# Designing a minibinder against bacterial arsenate reductase

The surface this binder covers on bacterial arsenate reductase is a mostly helical patch, with small and hydrophobic side chains in the middle and charged ones around the rim. The binder, 68 residues long, lays its second and third helices across it. All structures and binding outcomes here are predictions from modeled complexes, not measurements.

Target sequence: MPLTVTLYHNNRCSKSRAALSLLQVRGVKTKVVDYLHSPPSFDELQSIFEKLGAESPRVMMRVKDDLYCELGLDNPDLSNDDLLRAVAEHPKLLERPIVVSGDKAAIGRPLENIEALL

Starting binder: SRLLAKKTVSEMESIIKAGKVDKDAATMFRIFIRMIKEKGYDKVSDSVLREILDIAKDAVIDFEKDNN

This is the structural model for those sequences.
Amino acid sequence: MPLTVTLYHNNRCSKSRAALSLLQVRGVKTKVVDYLHSPPSFDELQSIFEKLGAESPRVMMRVKDDLYCELGLDNPDLSNDDLLRAVAEHPKLLERPIVVSGDKAAIGRPLENIEALL
Amino acid sequence: SRLLAKKTVSEMESIIKAGKVDKDAATMFRIFIRMIKEKGYDKVSDSVLREILDIAKDAVIDFEKDNN
């Protein structure tokens, strides 16, 4: 079992703050990644995507962000790797919060997803 | 502290009962209430409790903005 979970965090996001508070109440040792200032690599994003078990990287993307629209990322012909590279190049596109625990990951929208992961 | 934890739980319970937050926020509050009680009122740090209270206050403000 992992001793430490990783939280992809933006302190200006209330749902991200709630995720951190949840982990702190549970006493879960947490590596906090300020992803806007320490951007995850493509390989790290690919690992997160695999652990989420989702069909599309769009679940881990802020699809309503103006940059998402500007870059045309709603194009269905884009591959999963195309989408993940876009997030690597533009970290603000990453949906938050995301918690990674061992082989699994969850997006804390709603917060219950993180509770279920623990 | 035990007193701050009791205040934190009581505030969130009151907000839910008064209907001052949307459904998603109410669920979030119930998770925190359960977790604080399960952990033990004296076992959650004051800094974490203050953060939870701030999140709760922000949720009330956001609900009021959405409902004009």
């Amino acid at each position: 079992m992992p001793l430490t979970v990783t939280l992809y965090h933006n302190n200006r996001c209330s749902k991200s703050r709630a995720a951190l508070s949840l982990l702190q109440v549970r006493g879960v040792k947490t590596k906090v990644v300020d992803y806007l200032h320490s951007p995850p690599s493509f390989d790290e994003l690919q690992s997160i995507f695999e652990k989420l078990g989702a069909e599309s990287p769009r679940v881990m993307m802020r699809v309503k962000d103006d940059l998402y629209c500007e870059l045309g990322l709603d194009n269905p012909d884009l591959s999963n790797d195309d989408l993940l590279r876009a997030v690597a190049e533009h970290p603000k596109l990453l949906e938050r919060p995301i918690v990674v625990s061992g082989d699994k990951a969850a997006i804390g929208r709603p917060l219950e997803n993180i509770e279920a992961l623990l | 502290s035990r007193l701050l934890a009791k205040k934190t739980v009581s505030e969130m319970e009151s907000i839910i009962k008064a209907g001052k937050v949307d459904k998603d926020a109410a669920t979030m509050f119930r998770i925190f209430i359960r977790m604080i009680k399960e952990k033990g009122y004296d076992k959650v740090s004051d800094s974490v409790l203050r953060e939870i209270l701030d999140i709760a206050k922000d949720a009330v403000i956001d609900f009021e903005k959405d409902n004009n």

Each trial edits the incumbent, the best design so far, and is compared with it. Edited positions always belong to the binder.

1. If p.Ile55Asp were the only difference from the incumbent, would binding remain the same? No, it is predicted to fall sharply. Ile55, on helix 3, rests against target Arg17 and Ala18, and with aspartate the binder has no reliable placement. Burying a charge there probably costs more than the nearby arginine can repay.

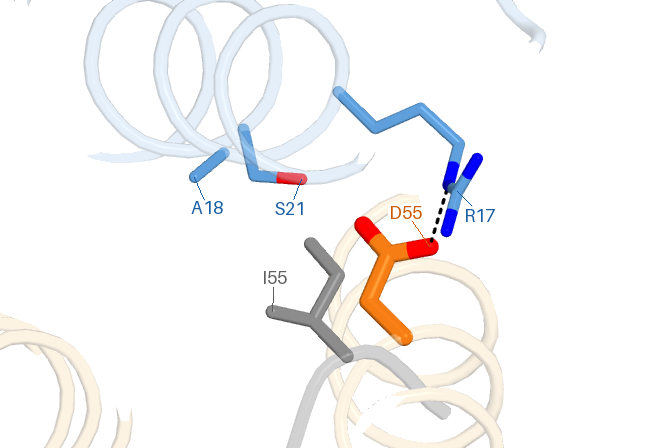
Close-up of p.Ile55Asp, with the old side chain gray, the new one orange, and target Arg17, Ala18 and Ser21 blue. These views use one predicted model apiece and draw its polar contacts as dashes; a bond that most other predictions lack is treated as absent in the text.

2. Would p.Val48Ala tighten or loosen the grip on the target? Loosen it, in the model. Val48, on helix 3, leans on target Gln24, whereas alanine only grazes target Val25. Binder Phe32 also loses target Leu22, suggesting that the smaller side chain unsettles nearby packing.

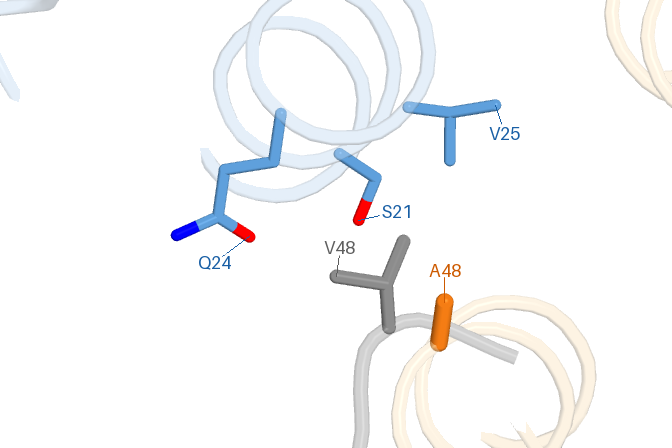
The edit p.Val48Ala beside target Ser21, Gln24 and Val25.

3. True or false: p.Arg34His would boost affinity? False; predicted affinity goes down. Arg34 reaches from helix 2 to form a salt bridge with target Glu115. Histidine, shorter and mostly uncharged, finds no lasting partner.

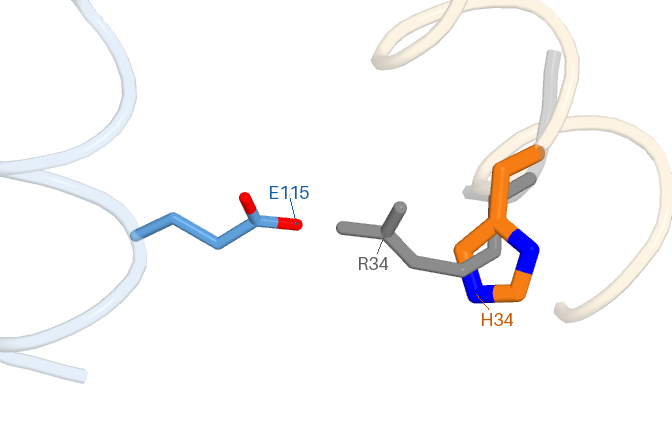
The edit p.Arg34His with target Glu115.

4. Is p.Ile31Leu/p.Lys39Gly/p.Asp54Glu bad news for binding? Yes, computed binding suffers. Leu31 keeps isoleucine's contact with target Glu112 and adds target Leu22 and Leu111. Gly39 gives up lysine's faint contacts with target Val25, Arg26 and Gly27, while position 54 brushes target Arg17 either way. Glycine may destabilize helix 2, but no edit can be singled out.

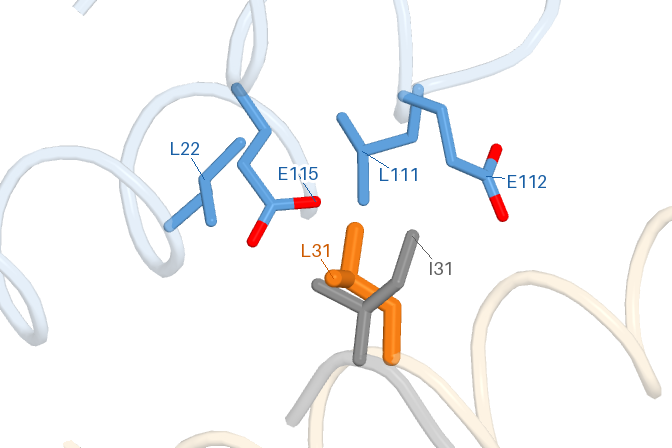
The edit p.Ile31Leu among target Leu22, Leu111, Glu112 and Glu115.

5. Consider p.Ile31Gly/p.Phe32His/p.Glu51Leu. Does it raise, lower or preserve binding? It greatly lowers predicted binding. In the incumbent, Ile31 meets target Glu112, Phe32 nestles among target Ala18, Ser21, Leu22 and Leu111, and Glu51 pairs with target Arg17. With all three replaced, no convincing bound arrangement emerges.

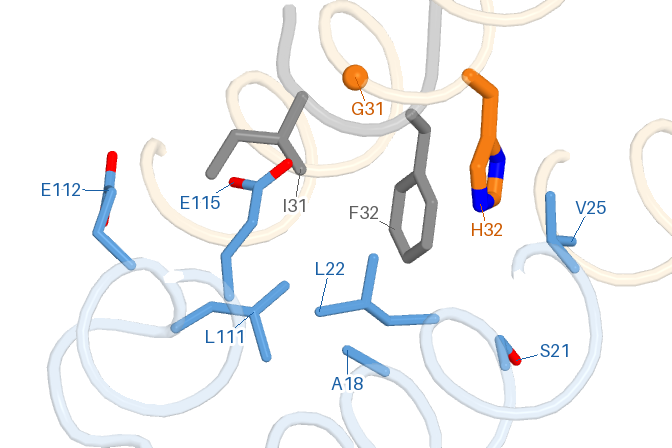
The edits p.Ile31Gly/p.Phe32His near target Ala18, Leu22, Leu111 and Glu112.

6. With p.Ile31Gly as the only change, would binding stay the same? No, it is expected to decrease. Glycine has no side chain to lay against target Glu112, and binder Met35 loses target Val25. The drop is milder than in trial 5, so the other edits there probably added harm.

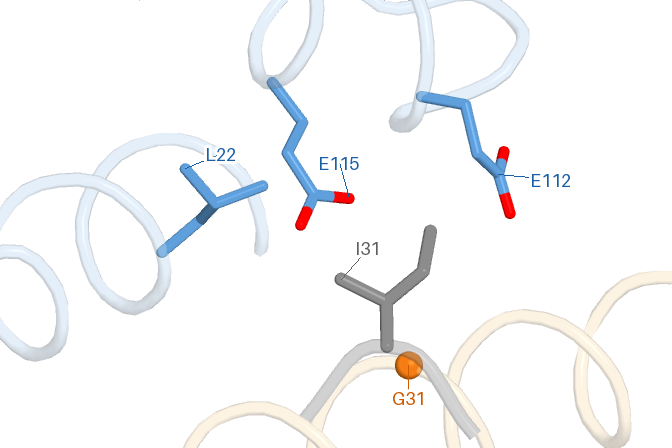
The edit p.Ile31Gly with target Leu22, Glu112 and Glu115.

7. Would p.Met28Phe/p.Lys39Arg/p.Val44Ile tighten or loosen the grip? The modeled grip loosens a great deal. Phe28 retains methionine's contacts with target Ala18 and Leu111 and adds target Lys15. Arg39 hydrogen-bonds to the backbone of target Val25, and binder Asp54 gains a salt bridge to target Arg17. However, loop position 44 goes from pressing on target Val25 to skimming it, and binder Val48 leaves target Gln24. The bulkier set may fit less well overall.

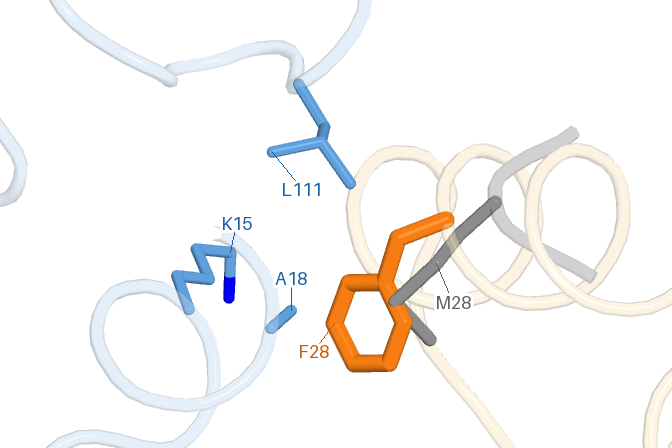
The edit p.Met28Phe beside target Lys15, Ala18 and Leu111.

8. True or false: p.Lys7Glu would boost affinity? True, predicted affinity goes up, and the edit joins the incumbent. Neither side chain at this helix 1 position steadily touches the target, so the contacts do not explain the gain.

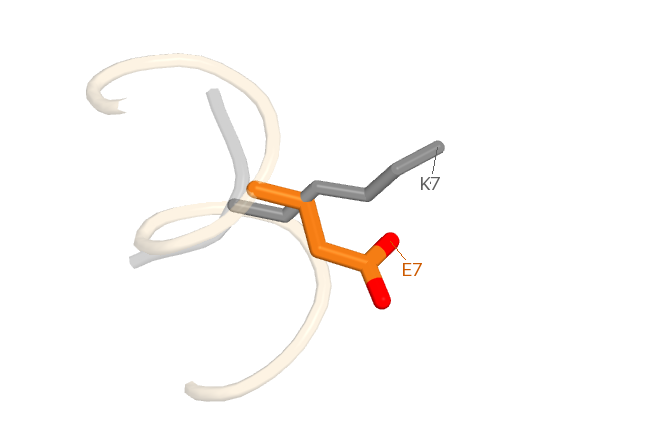
The edit p.Lys7Glu, with no target residue close enough to draw.

9. Does p.Phe32Ile spell trouble? Yes, predicted binding suffers badly. The ring on helix 2 spans target Ala18, Ser21, Leu22 and Leu111, while isoleucine scarcely reaches that alanine. Binder Ile36 also takes over from Met35 against target Val25. Hydrophobicity alone seems insufficient here: the ring's breadth probably matters.

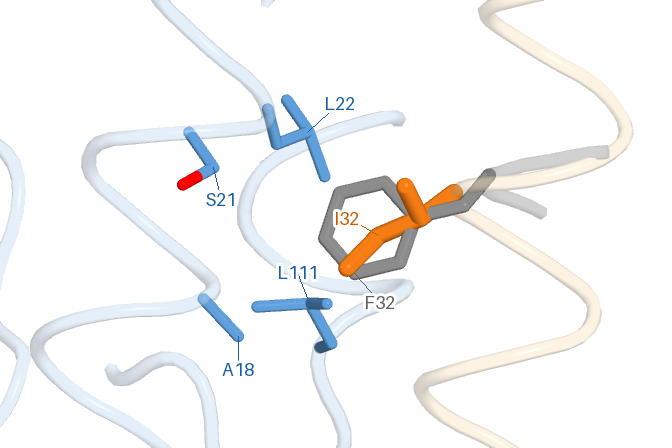
The edit p.Phe32Ile among target Ala18, Ser21, Leu22 and Leu111.

10. Consider p.Lys39Tyr. Does it raise, lower or preserve binding? It lowers computed binding steeply. In this incumbent, Lys39 on helix 2 hydrogen-bonds to the backbone of target Val25. Tyrosine holds no steady contact, and binder Met35 parts from target Arg26. A new salt bridge from binder Asp54 to target Arg17 apparently cannot compensate.

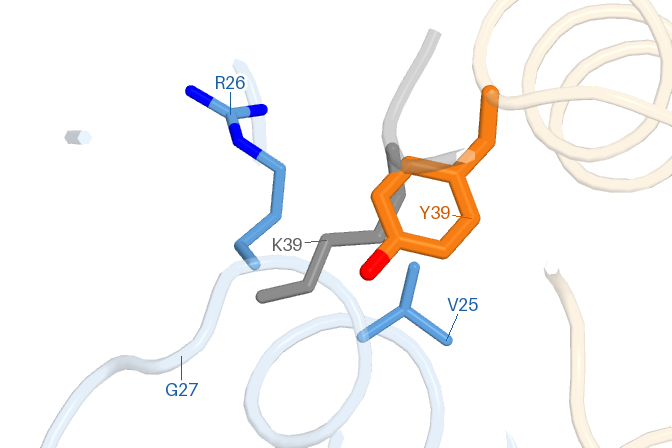
The edit p.Lys39Tyr near target Val25, Arg26 and Gly27.

11. If p.Lys39Pro/p.Ile55Gly/p.Asp58Met were the only difference, would binding hold level? No, predicted binding plunges, and the binder's placement becomes uncertain. The edits remove side chains that bond to target Val25, cover target Arg17 and Ala18, and pair with that arginine's charge, respectively. Proline and glycine can also disrupt helices, so the cause stays unresolved.

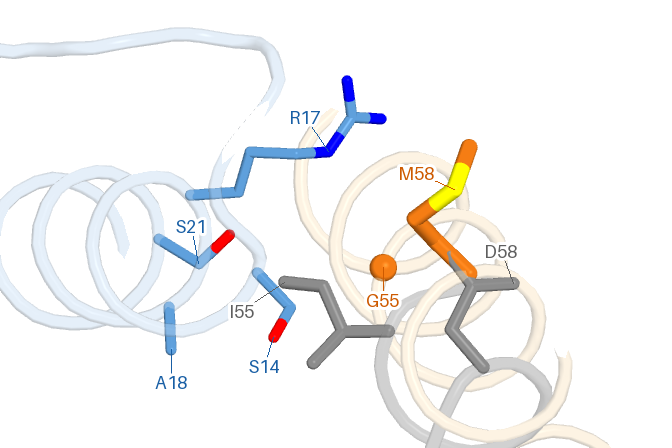
The edits p.Ile55Gly/p.Asp58Met with target Ser14, Arg17, Ala18 and Ser21.

12. Would p.Glu11Phe tighten or loosen the grip? Tighten it, by prediction, and the edit is carried forward. Position 11 lies on helix 1 and makes no persistent target contact before or after, leaving the improvement unexplained.

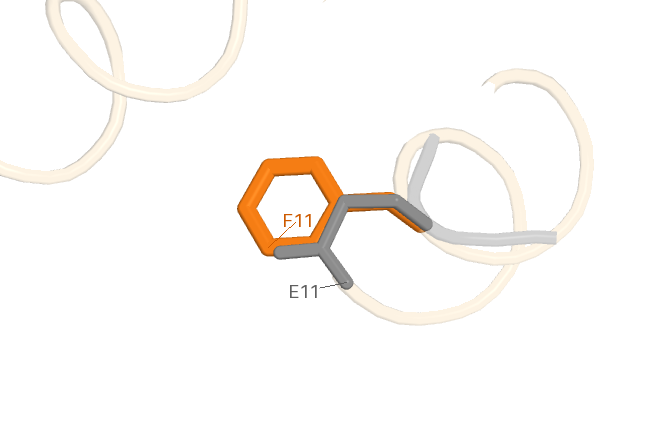
The edit p.Glu11Phe, with no target residue near enough to show.

13. True or false: p.Ile55Val would boost affinity? False; modeled affinity drops heavily. Valine, just one carbon smaller, still meets target Arg17 but no longer target Ala18. Together with the aspartate and glycine variants, this suggests a need for a hydrophobic side chain long enough to reach both.

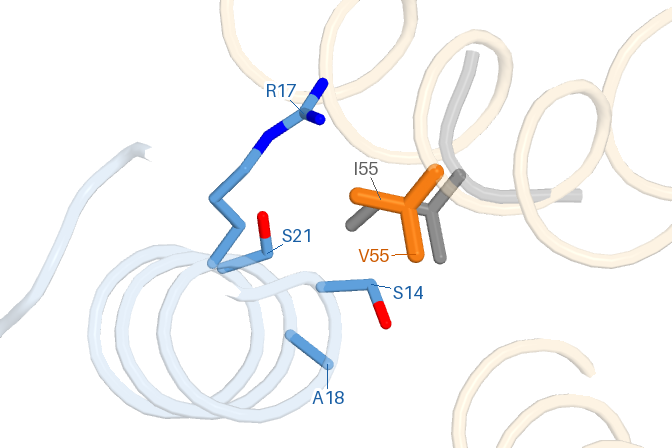
The edit p.Ile55Val beside target Ser14, Arg17, Ala18 and Ser21.

14. Is p.Glu51Val bad news for binding? Yes, predicted binding weakens. Valine on helix 3 still lies against target Arg17 but cannot form glutamate's salt bridge, so charge probably matters here. Elsewhere, binder Val48 gains target Ser21 while binder Met28 loses target Ala18.

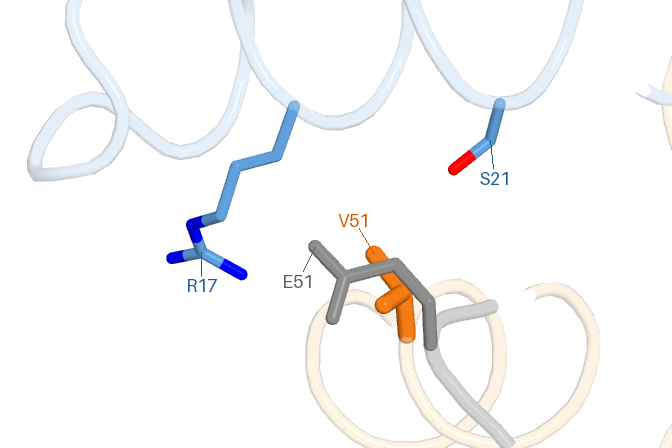
The edit p.Glu51Val with target Arg17 and Ser21.

15. Consider p.Thr27Ser/p.Met28Asp/p.Ile31Leu. Does it raise, lower or preserve binding? It raises predicted binding, and all three helix 2 edits enter the incumbent. Ser27 hydrogen-bonds to target Glu112, which threonine only brushed. Asp28 trades target Ala18 for a salt bridge to target Lys15, and binder Asp24 pairs with that lysine too. Leu31 adds contact with target Leu111. Together these gains seem to outweigh placing Asp28 near the like charge of target Glu112, though individual contributions are unknown.

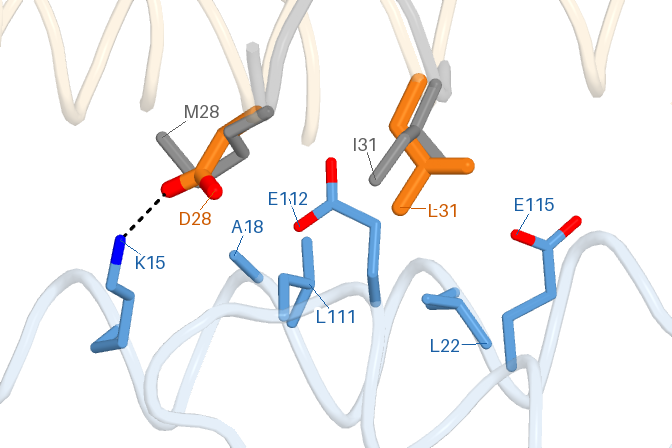
The edits p.Met28Asp/p.Ile31Leu among target Lys15, Ala18, Leu111 and Glu112.

16. If only p.Asp28His/p.Val48Thr/p.Asp54Thr were applied, would binding remain the same? No, a large decrease is predicted. His28 stays against target Lys15 and Leu111, but the lysine's salt bridges to binder positions 24 and 28 disappear. Thr48 adds a hydrogen bond to target Gln24, and position 54 still just skims target Arg17. Lost charge pairing is a plausible cause, though not isolated.

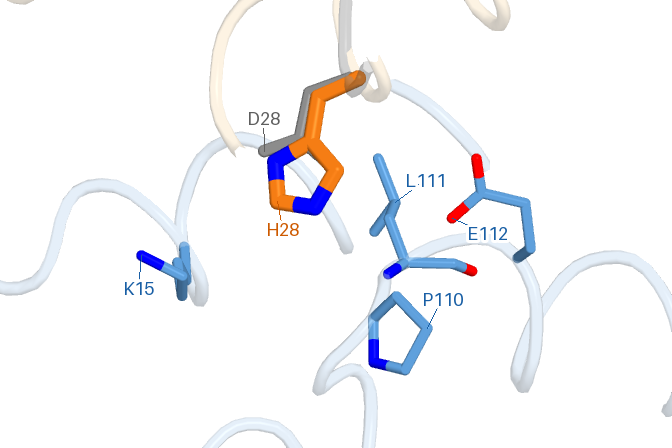
The edit p.Asp28His near target Lys15, Pro110, Leu111 and Glu112.

17. Would p.Asp28Tyr tighten or loosen the grip? Loosen it, in the model. Tyrosine covers target Lys15, Ala18 and Leu111 but forfeits the salt bridge. Binder Ser27, Phe32 and Ile55 also lose target Glu112, Leu111 and Ala18, respectively. A small acid seems to suit this spot better than a ring.

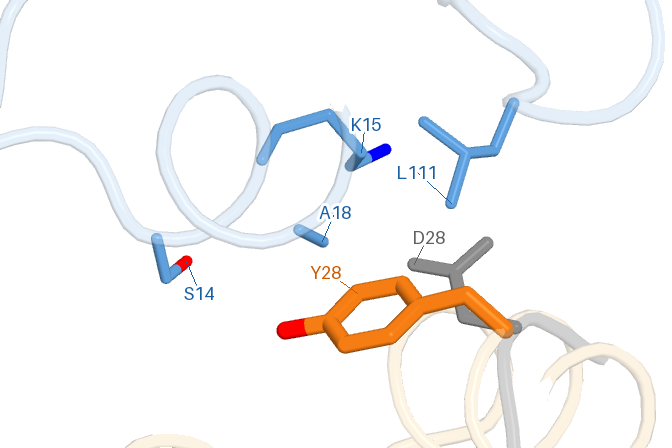
The edit p.Asp28Tyr with target Ser14, Lys15, Ala18 and Leu111.

18. True or false: p.Val48Glu would boost affinity? False; computed affinity declines. Glutamate keeps valine's contact with target Gln24 and adds target Val25. Yet binder Asp24 loses its salt bridge to target Lys15, and binder Lys39 and Ile52 stop packing against target Val25 and Ser21, respectively. The longer, charged side chain may shift how the binder sits.

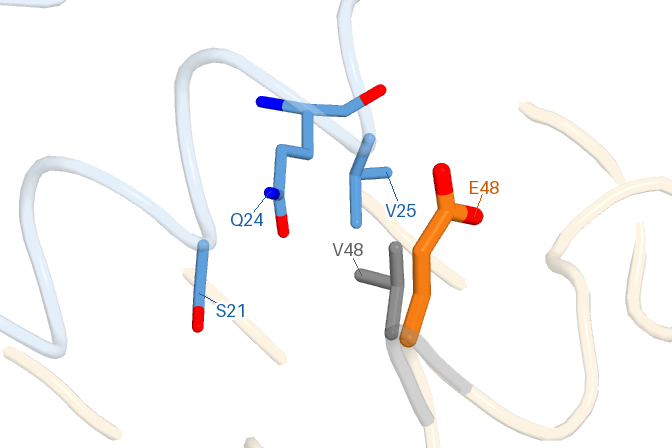
The edit p.Val48Glu beside target Ser21, Gln24 and Val25.

The best design overall carries p.Lys7Glu/p.Glu11Phe/p.Thr27Ser/p.Met28Asp/p.Ile31Leu. Its interface is modeled with confidence, and it is predicted to bind far better than the starting binder.

Final binder: SRLLAKETVSFMESIIKAGKVDKDAASDFRLFIRMIKEKGYDKVSDSVLREILDIAKDAVIDFEKDNN

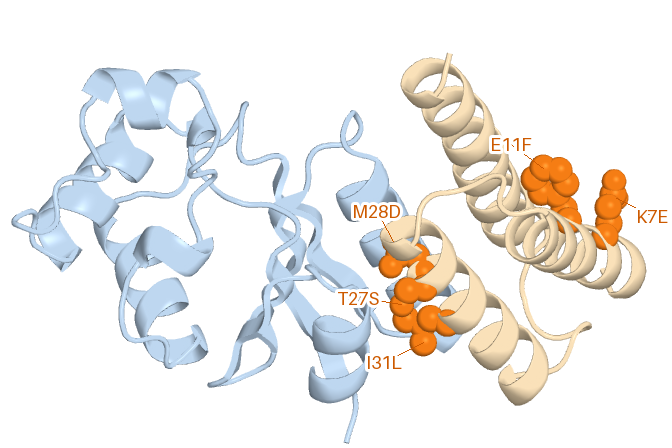
The whole final complex, with the target pale blue, the binder pale orange and side chains that differ from the start as orange spheres.

For this target, the predictions favor a closely fitted hydrophobic center. Binder Phe32 supplies a broad ring over target Ala18, Leu22 and Leu111, and binder Ile55 spans target Arg17 and Ala18. Around them, the binder does best with a compact valine at 48 and leucine or isoleucine at 31, while its Met35 and Val44 cover target Val25.

At the rim, they favor complementary polar groups: binder acids at 24 and 28 for target Lys15, acids at 51 and 58 for target Arg17, arginine at 34 for target Glu115, serine at 27 for target Glu112, and lysine at 39 for the backbone of target Val25. Of these, positions 24, 27 and 58 are never tested alone. Binder Glu7 and Phe11 are favored too, without steady target contact.

The changes to avoid, by these predictions, are shrinking the central side chains, putting acids at binder positions 48 or 55, and trading the rim's salt bridges and hydrogen bonds for aromatic bulk.